# Substitutions in a nanobody against gamma-glutamylcyclotransferase

Target, gamma-glutamylcyclotransferase from Hyphomicrobiales: MPLYFAYGLNMDPAGMAERCPKAQPLGPARLPRHRFIVTRDGYASVIRDPREEVHGVLWDCSLSDMRVLDKFEELASGLYVKISQPVIVPGGAKRALIYIGRSGDPGRPKPGYMETVIAGAKHFGLPETYVAGLNRFLTKPTLDLKALNQDENAPLPPGPVRGVRPRALAPK

Starting nanobody: QLQLVESGGGLVQAGGSMRLSCAASRNIGKFDMGWHRQAPGKQRELVAKIVVTATGYADSVKGRFTISRDNTKNTVYLQMNSLKVEDTAVYYCAAKRWGLSPTYWGQGTQVTVSS

Predicted starting complex, target first:
């Protein structure tokens, strides 16, 4: 039913099978007059660029698949917005839904993110010159343990349920 | 919203092993996932983190603990080997959605290592 153009994480066939079990890949597609970016939040987006095109995968999705994708992309929070754009496939142009990040500000991808994007691009046989261009977004996978430590003092939900009497908490 | 439910805690003897599970209420593919712990009278500390395929560990647990994920089950695991009495704590699963501020926490599971 709805056609969906994926240019990022959702080019990964294993991930799409998990999230959108009814979706069928229709193959490579091109989004003309756009350029691939990674935003400061660490995820992919596209911005208009009359000299560039973005390669991706066209998916035939069910309505239930699209509802899952809307949640996965945080449409309700406005992190991504959904638009309709023509994409080019071997038979001509088709209109497809595309998720575009609210921010166009450049940044570094999450560790392992671009590796997954590139693997998906290779799986669907996107042009080698395009895939080689994606390599410029690779970063060393480095976890920032201090960033998670900054949440150490955040409020917690209530702890595990504790019985009043029979719990023996002290080790012998 | 994301709910996290830890399981697998309990009592174990020093030198033993235990595997904790954290089940998420939705797909975690765009979340940083981690395990923290809080011993009695101490500050909560990060133990292990996984982002996509990249992992990291606190020095106190390197070589003994392994974080992993099964995206088909929306579940994150902490395999804990060679347990020590000082590993006794409440263990919390944490998740942070890429590009959003709040960290989601589970309610915790008690791990008690006896000598």
């Amino acid at each position: 039913m709805p056609l969906y153009f994926a240019y990022g994480l959702n080019m990964d066939p294993a991930g799409m099978a998990e999230r959108c079990p009814k979706a069928q890949p229709l193959g490579p597609a091109r989004l003309p007059r756009h350029r691939f970016i990674v935003t400061r939040d660490g995820y992919a987006s596209v911005i208009r660029d009359p000299r560039e095109e973005v390669h991706g995968v066209l998916w035939d999705c069910s309505l239930s698949d699209m509802r899952v994708l809307d949640k996965f992309e945080e449409l309700a929070s406005g992190l991504y917005v959904k638009i309709s754009q023509p994409v080019i496939v071997p038979g001509g142009a088709k209109r497809a839904l595309i998720y575009i990040g609210r921010s166009g500000d450049p940044g570094r991808p999450k560790p392992g993110y671009m590796e997954t994007v590139i693997a998906g691009a290779k799986h669907f046989g996107l042009p080698e010159t395009y895939v080689a261009g994606l390599n410029r977004f690779l970063t060393k996978p480095t976890l920032d343990l201090k960033a998670l430590n900054q949440d150490e003092n955040a409020p917690l939900p209530p702890g595990p349920v504790r019985g009043v009497r029979p719990r023996a908490l002290a080790p012998k | 919203q994301l709910q996290l439910v830890e399981s697998g805690g309990g009592l174990v003897q020093a030198g033993g092993s235990m595997r904790l599970s954290c089940a998420a209420s939705r797909n975690i593919g765009k979340f940083d996932m981690g395990w923290h712990r809080q011993a009695p009278g101490k500050q909560r500390e990060l133990v292990a983190k996984i982002v996509v395929t990249a992992t990291g560990y606190a020095d106190s647990v390197k070589g003994r603990f392994t974080i992993s994920r099964d995206n088909t089950k929306n579940t994150v695991y902490l395999q804990m080997n060679s347990l020590k009495v000082e590993d006794t704590a409440v263990y919390y699963c944490a998740a942070k959605r890429w590009g959003l501020s709040p960290t989601y926490w589970g309610q915790g599971t008690q791990v008690t290592v006896s000598s």

The nanobody's binding loops CDR1 and CDR3 meet the target around Lys71 to Leu79 and at Lys110, while CDR2 lies against target Lys110 to Tyr113, Leu143 and Leu148. Its framework covers the target stretch from Leu145 to Pro157. Numbering is sequential along each chain and follows no antibody scheme.

Every structure and outcome here is computed, and none comes from measurement.

## Step 1: V51M and G56V

What happens when CDR2 takes methionine for Val51 and valine for Gly56?

Prediction: The computed effect is strongly negative, and the starting design stays. Binder Val51 rests on target Lys110, Pro111 and Leu143, while binder Gly56 grazes target Leu143 and Leu145. The variant cannot be placed reliably, so crowding by either larger side chain is only a possibility.

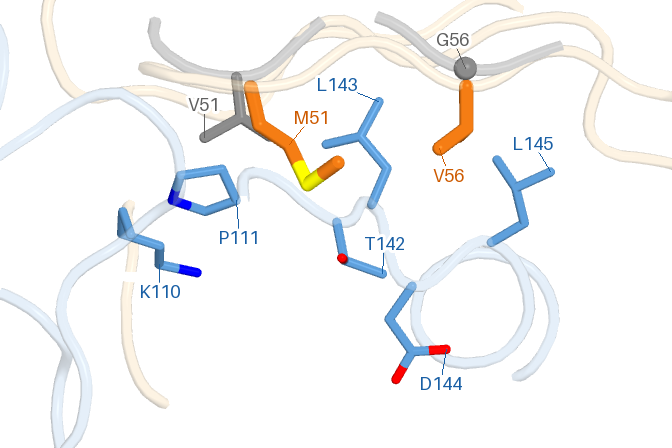
V51M and G56V laid onto the earlier pose, with old side chains gray, new ones orange, and target residues including Lys110, Pro111, Leu143 and Leu145 blue. Dashes in these pictures mark polar contacts in a single prediction; the description keeps to bonds found in a majority of the models.

## Step 2: R97F and P102E

How does CDR3 respond to phenylalanine for Arg97 and glutamate for Pro102?

Prediction: Predicted binding is improved, and both substitutions are carried forward. Binder Arg97 forms a salt bridge with target Glu74 and a hydrogen bond to the target's Phe72 backbone. Phenylalanine gives these up and lies against target Glu73, Glu74 and Leu79, which suggests that this patch accepts a nonpolar ring despite its charges.

Binder Glu102 brushes target Pro171, where proline has no lasting contact. Elsewhere, binder Leu100 gains target Ser77 and some framework contacts disappear. Neither substitution can be credited alone.

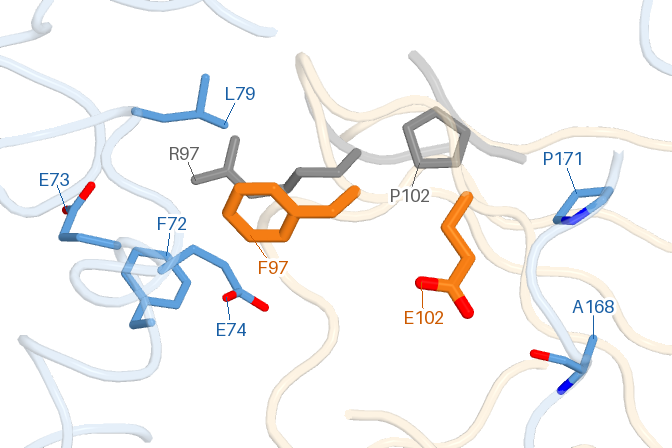
R97F and P102E with target Phe72, Glu73, Glu74, Leu79 and Pro171.

## Step 3: D32P and G56T

What follows from proline for Asp32 in CDR1 and threonine for Gly56 in CDR2?

Prediction: The pair is expected to reduce affinity greatly and is dropped. Binder Asp32 forms a salt bridge with target Lys110, which proline cannot make, and threonine adds bulk where glycine skims target Leu143 and Leu145. Either could matter, but no dependable model of the complex emerges.

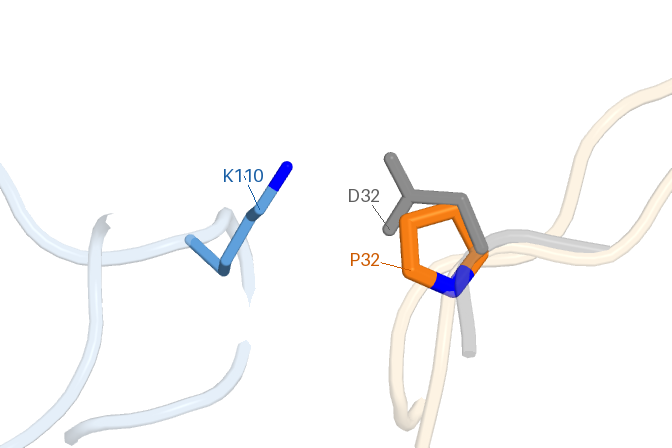
D32P laid onto the earlier pose, beside target Lys110.

## Step 4: V51Y

What does tyrosine do in place of Val51 in CDR2?

Prediction: It comes out behind the best design so far in the prediction, so valine stays. In that design valine leans on target Lys110, whereas tyrosine also reaches target Pro111, Leu143 and Leu148. The contacts do not explain the loss, a reminder that touching more of the target need not mean fitting better.

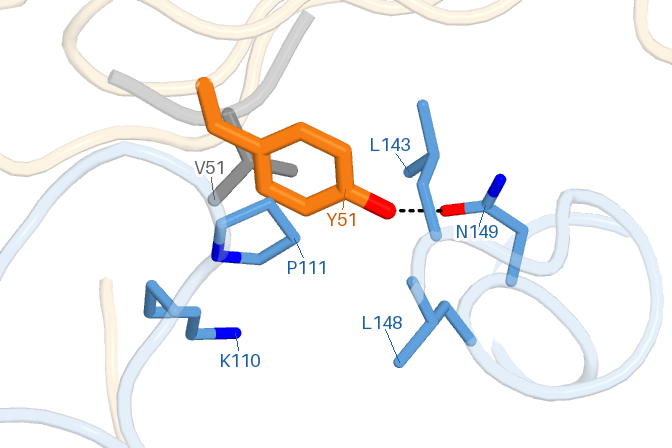
V51Y with target Lys110, Pro111, Leu143 and Leu148.

## Step 5: F31R and A54F

What if Phe31 in CDR1 becomes arginine and Ala54 in CDR2 becomes phenylalanine?

Prediction: This is computed to be highly unfavorable and is not kept. Binder Phe31 hardly meets target Glu74, and binder Ala54 sits against target Pro111 and Leu143. The variant's position is uncertain. Arginine may disturb the fold of CDR1, or the new ring may be too large for alanine's place.

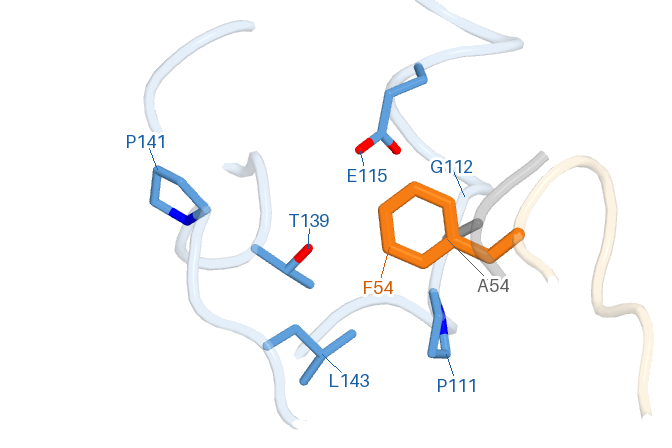
A54F with target Pro111, Gly112, Pro141 and Leu143.

## Step 6: K49I and A58S

How does the design fare with isoleucine for Lys49 and serine for Ala58, both in CDR2?

Prediction: Predicted binding is essentially unchanged, and neither substitution is adopted. Lysine contacts target Leu148, and isoleucine adds target Leu145, while serine loses alanine's faint touch on that same leucine. The nanobody also shifts on the target. A nonpolar side chain seems acceptable beside these leucines, though the pair brings no net benefit.

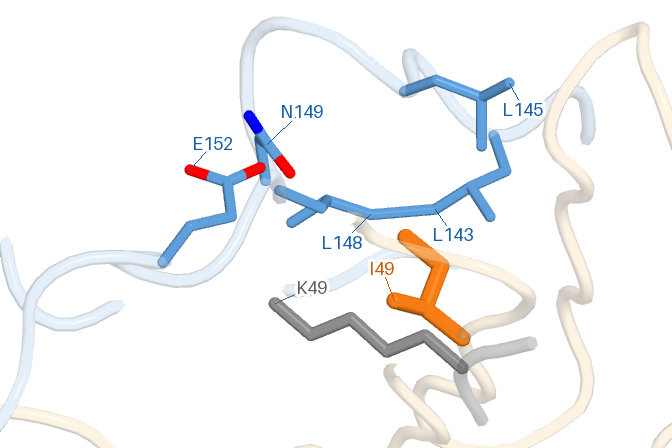
K49I with target Leu143, Leu145, Leu148 and Glu152.

## Step 7: R26W and T55I

What comes of tryptophan for Arg26 in CDR1 with isoleucine for Thr55 in CDR2?

Prediction: Predicted binding is sharply reduced, and the pair is discarded. Binder Arg26 lies along target Lys71, hydrogen bonds to its backbone and forms a salt bridge with target Glu74. Binder Thr55 only grazes target Leu143. Losing the positive charge is a plausible cause, but the variant yields no trustworthy structure to check.

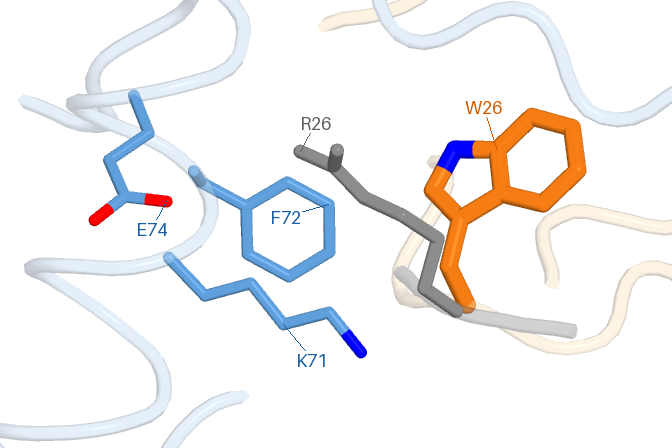
R26W with target Lys71, Phe72 and Glu74.

## Step 8: V52S

What is the effect of serine in place of Val52 in CDR2?

Prediction: The predicted effect is negative, so serine is set aside. Valine presses against target Gly112 and Tyr113, and serine trades this for a hydrogen bond to the target's Pro111 backbone. That bond apparently does not repay the lost nonpolar contact.

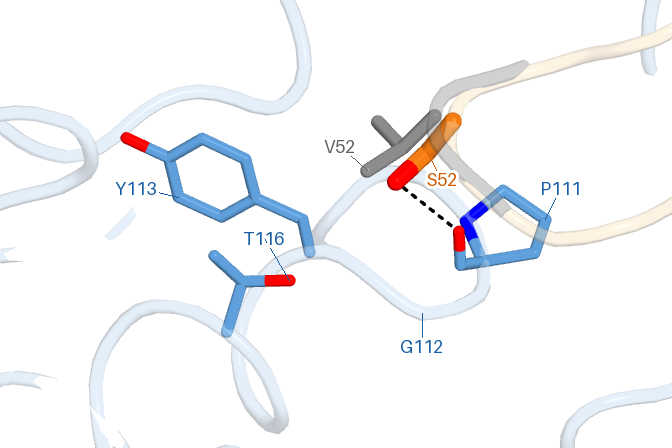
V52S with target Pro111, Gly112, Tyr113 and Thr116.

## Step 9: R26Y

How does tyrosine compare with Arg26 in CDR1?

Prediction: Tyrosine is expected to reduce affinity, and arginine remains. Tyrosine hydrogen bonds to target Glu74, but arginine's salt bridge there is gone, as is its hold on target Lys71. The site probably prefers a long, positive side chain that can reach both the carboxylate and the backbone.

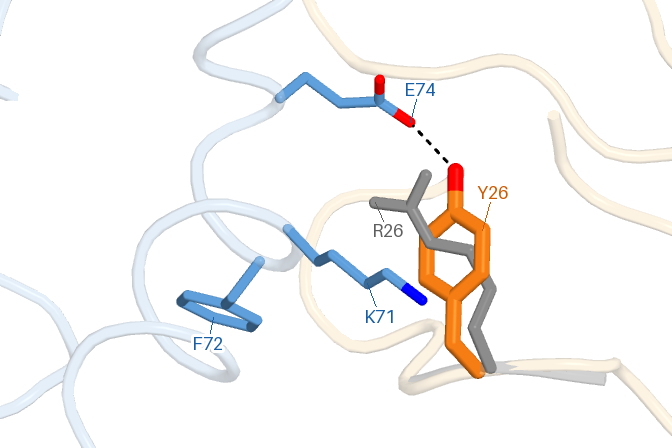
R26Y with target Lys71, Phe72 and Glu74.

## Step 10: V51L

What happens when Val51 in CDR2 becomes leucine?

Prediction: The variant falls far behind in the prediction and is dropped. Valine contacts target Lys110, while the leucine variant has no reliable placement. Size alone is a poor explanation, since the larger tyrosine costs less. Valine's compact shape, branched next to the backbone, may be what suits this position.

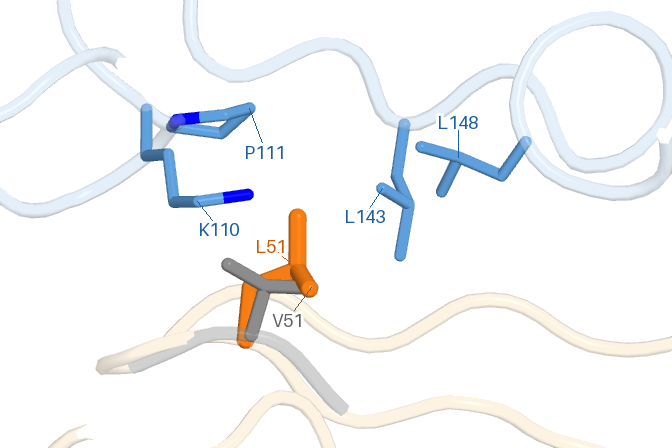
V51L with target Lys110, Pro111, Leu143 and Leu148.

## Step 11: D32E and A54Y

What do glutamate for Asp32 in CDR1 and tyrosine for Ala54 in CDR2 do together?

Prediction: They are computed to be very unfavorable, and neither is retained. Glutamate keeps the charge that pairs aspartate with target Lys110 but holds it farther out. Tyrosine puts a ring where alanine meets target Pro111 and Leu143, much as in step 5. With the modelled complex uncertain, neither altered reach nor crowding can be confirmed.

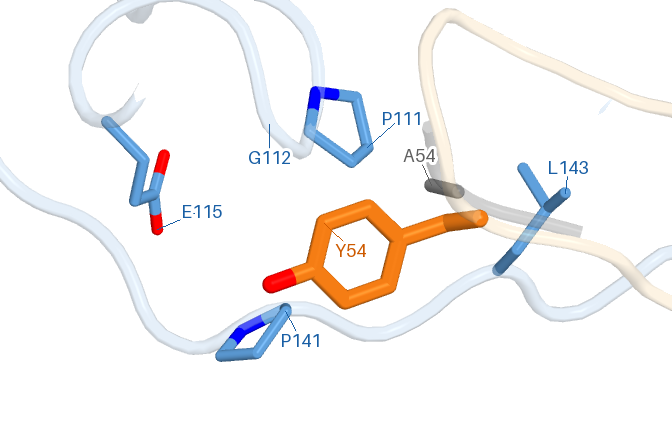
A54Y with target Pro111, Gly112, Glu115 and Leu143.

## Step 12: Y57M

What if methionine replaces Tyr57 in CDR2?

Prediction: The predicted effect is about neutral, and the best design so far stands. Both side chains merely brush target Leu145, which suggests that this position contributes little. Binder Arg26 loses its packing against target Lys71, at no evident cost.

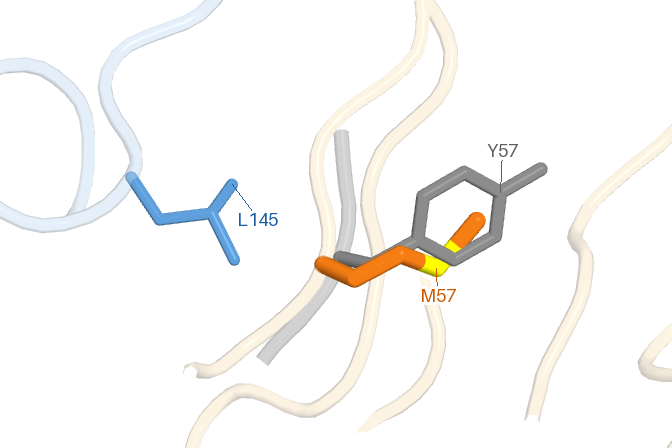
Y57M with target Leu145.

## Step 13: T53L and A54I

How does CDR2 fare with leucine for Thr53 and isoleucine for Ala54?

Prediction: Predicted binding is reduced, so both are left out. Threonine lightly touches target Gly112 and Thr116, and leucine only the latter. Isoleucine keeps alanine's contacts with target Pro111 and Leu143 and adds target Gly112 and Pro141. The framework gains contacts too, while binder Arg26 stops resting against target Lys71. These changes, mostly gains, do not account for the decline.

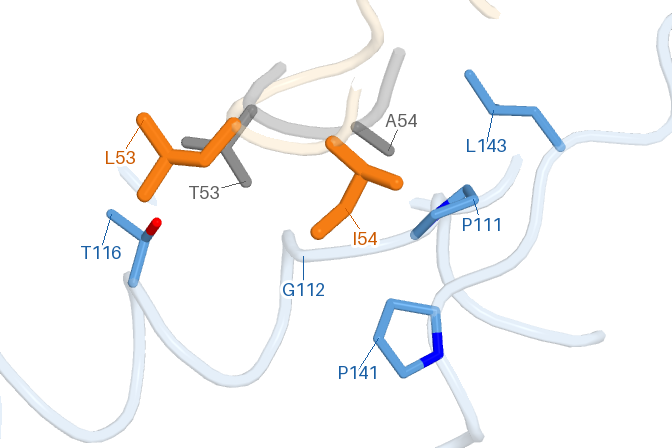
T53L and A54I with target Pro111, Gly112, Thr116, Pro141 and Leu143.

## Step 14: T55V and L100I

What results from valine for Thr55 in CDR2 and isoleucine for Leu100 in CDR3?

Prediction: The pair is computed to be unfavorable and is not carried forward. Valine, like threonine, only skims target Leu143. Leucine sits against target Ser77 and Leu79, whereas isoleucine scarcely reaches the former and loses the latter. That lost packing is the likelier cause, though it is not tested alone.

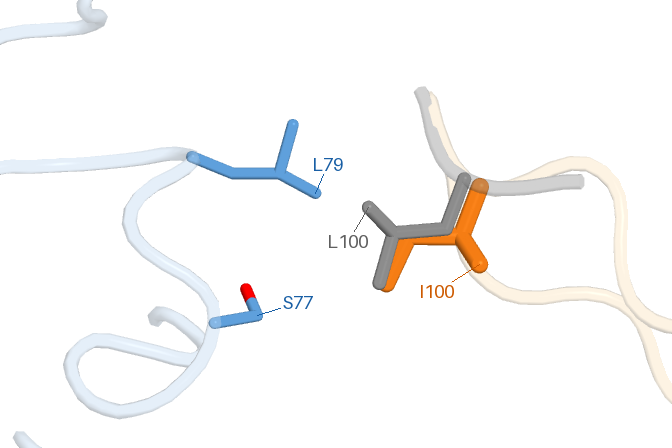
L100I with target Ser77 and Leu79.

## Step 15: V52Y

What is the effect of tyrosine in place of Val52 in CDR2?

Prediction: Tyrosine is expected to enhance affinity greatly, and it is kept. It preserves valine's contacts with target Gly112 and Tyr113, extends to target Leu9 and Thr116, and hydrogen bonds to that threonine. Next door, binder Thr53 now hydrogen bonds to the target's Pro111 backbone and lies on target Gly112, although binder Asn27 loses target Arg19.

Unlike serine, tyrosine adds a polar bond while widening the packing. It probably fills space that valine leaves open and seats the loop more closely.

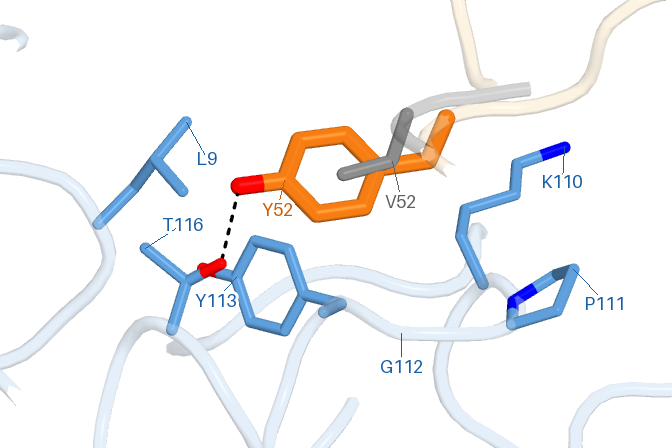
V52Y with target Leu9, Pro111, Gly112, Tyr113 and Thr116.

## The design with V52Y, R97F and P102E

The best design overall comes out far ahead of the start in the prediction, and its interface is modelled with confidence.

Its sequence: QLQLVESGGGLVQAGGSMRLSCAASRNIGKFDMGWHRQAPGKQRELVAKIVYTATGYADSVKGRFTISRDNTKNTVYLQMNSLKVEDTAVYYCAAKFWGLSETYWGQGTQVTVSS

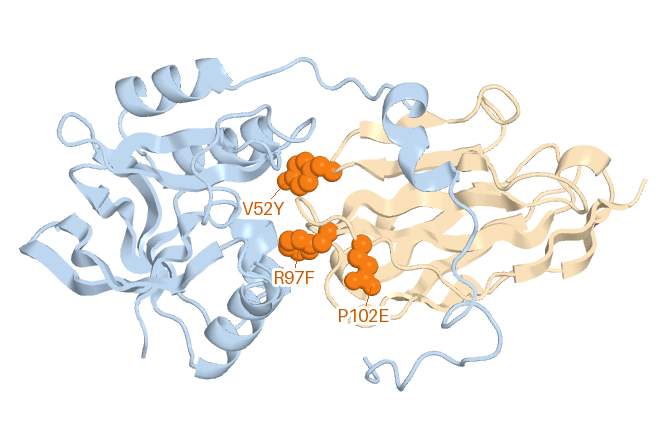
The whole complex, with the target pale blue, the binder pale orange and the side chains from V52Y, R97F and P102E as orange spheres.

## What does this target want from a binder?

Most clearly, the predictions favor tyrosine at binder position 52, with a ring to cover target Leu9, Gly112 and Tyr113 and a hydroxyl to bond with target Thr116. They also favor complementary charges in CDR1: binder Arg26 against target Glu74 and, on evidence from paired substitutions only, binder Asp32 against target Lys110.

In CDR3, the favored design sets binder Phe97 and Leu100 against target Leu79, though Phe97 shares its credit with binder Glu102. Binder Trp98 on target Tyr113, and framework Tyr92 and Trp105 on target Leu156, supply aromatic contacts that no step tests.

The predictions argue against leucine or tyrosine for binder Val51, serine at position 52 and an aromatic residue at 26. Pairs that enlarge binder Ala54 or Gly56 also lose, so small residues are the safer choice there. Added contacts alone are a poor guide on this target, where shape and charge appear to need matching position by position.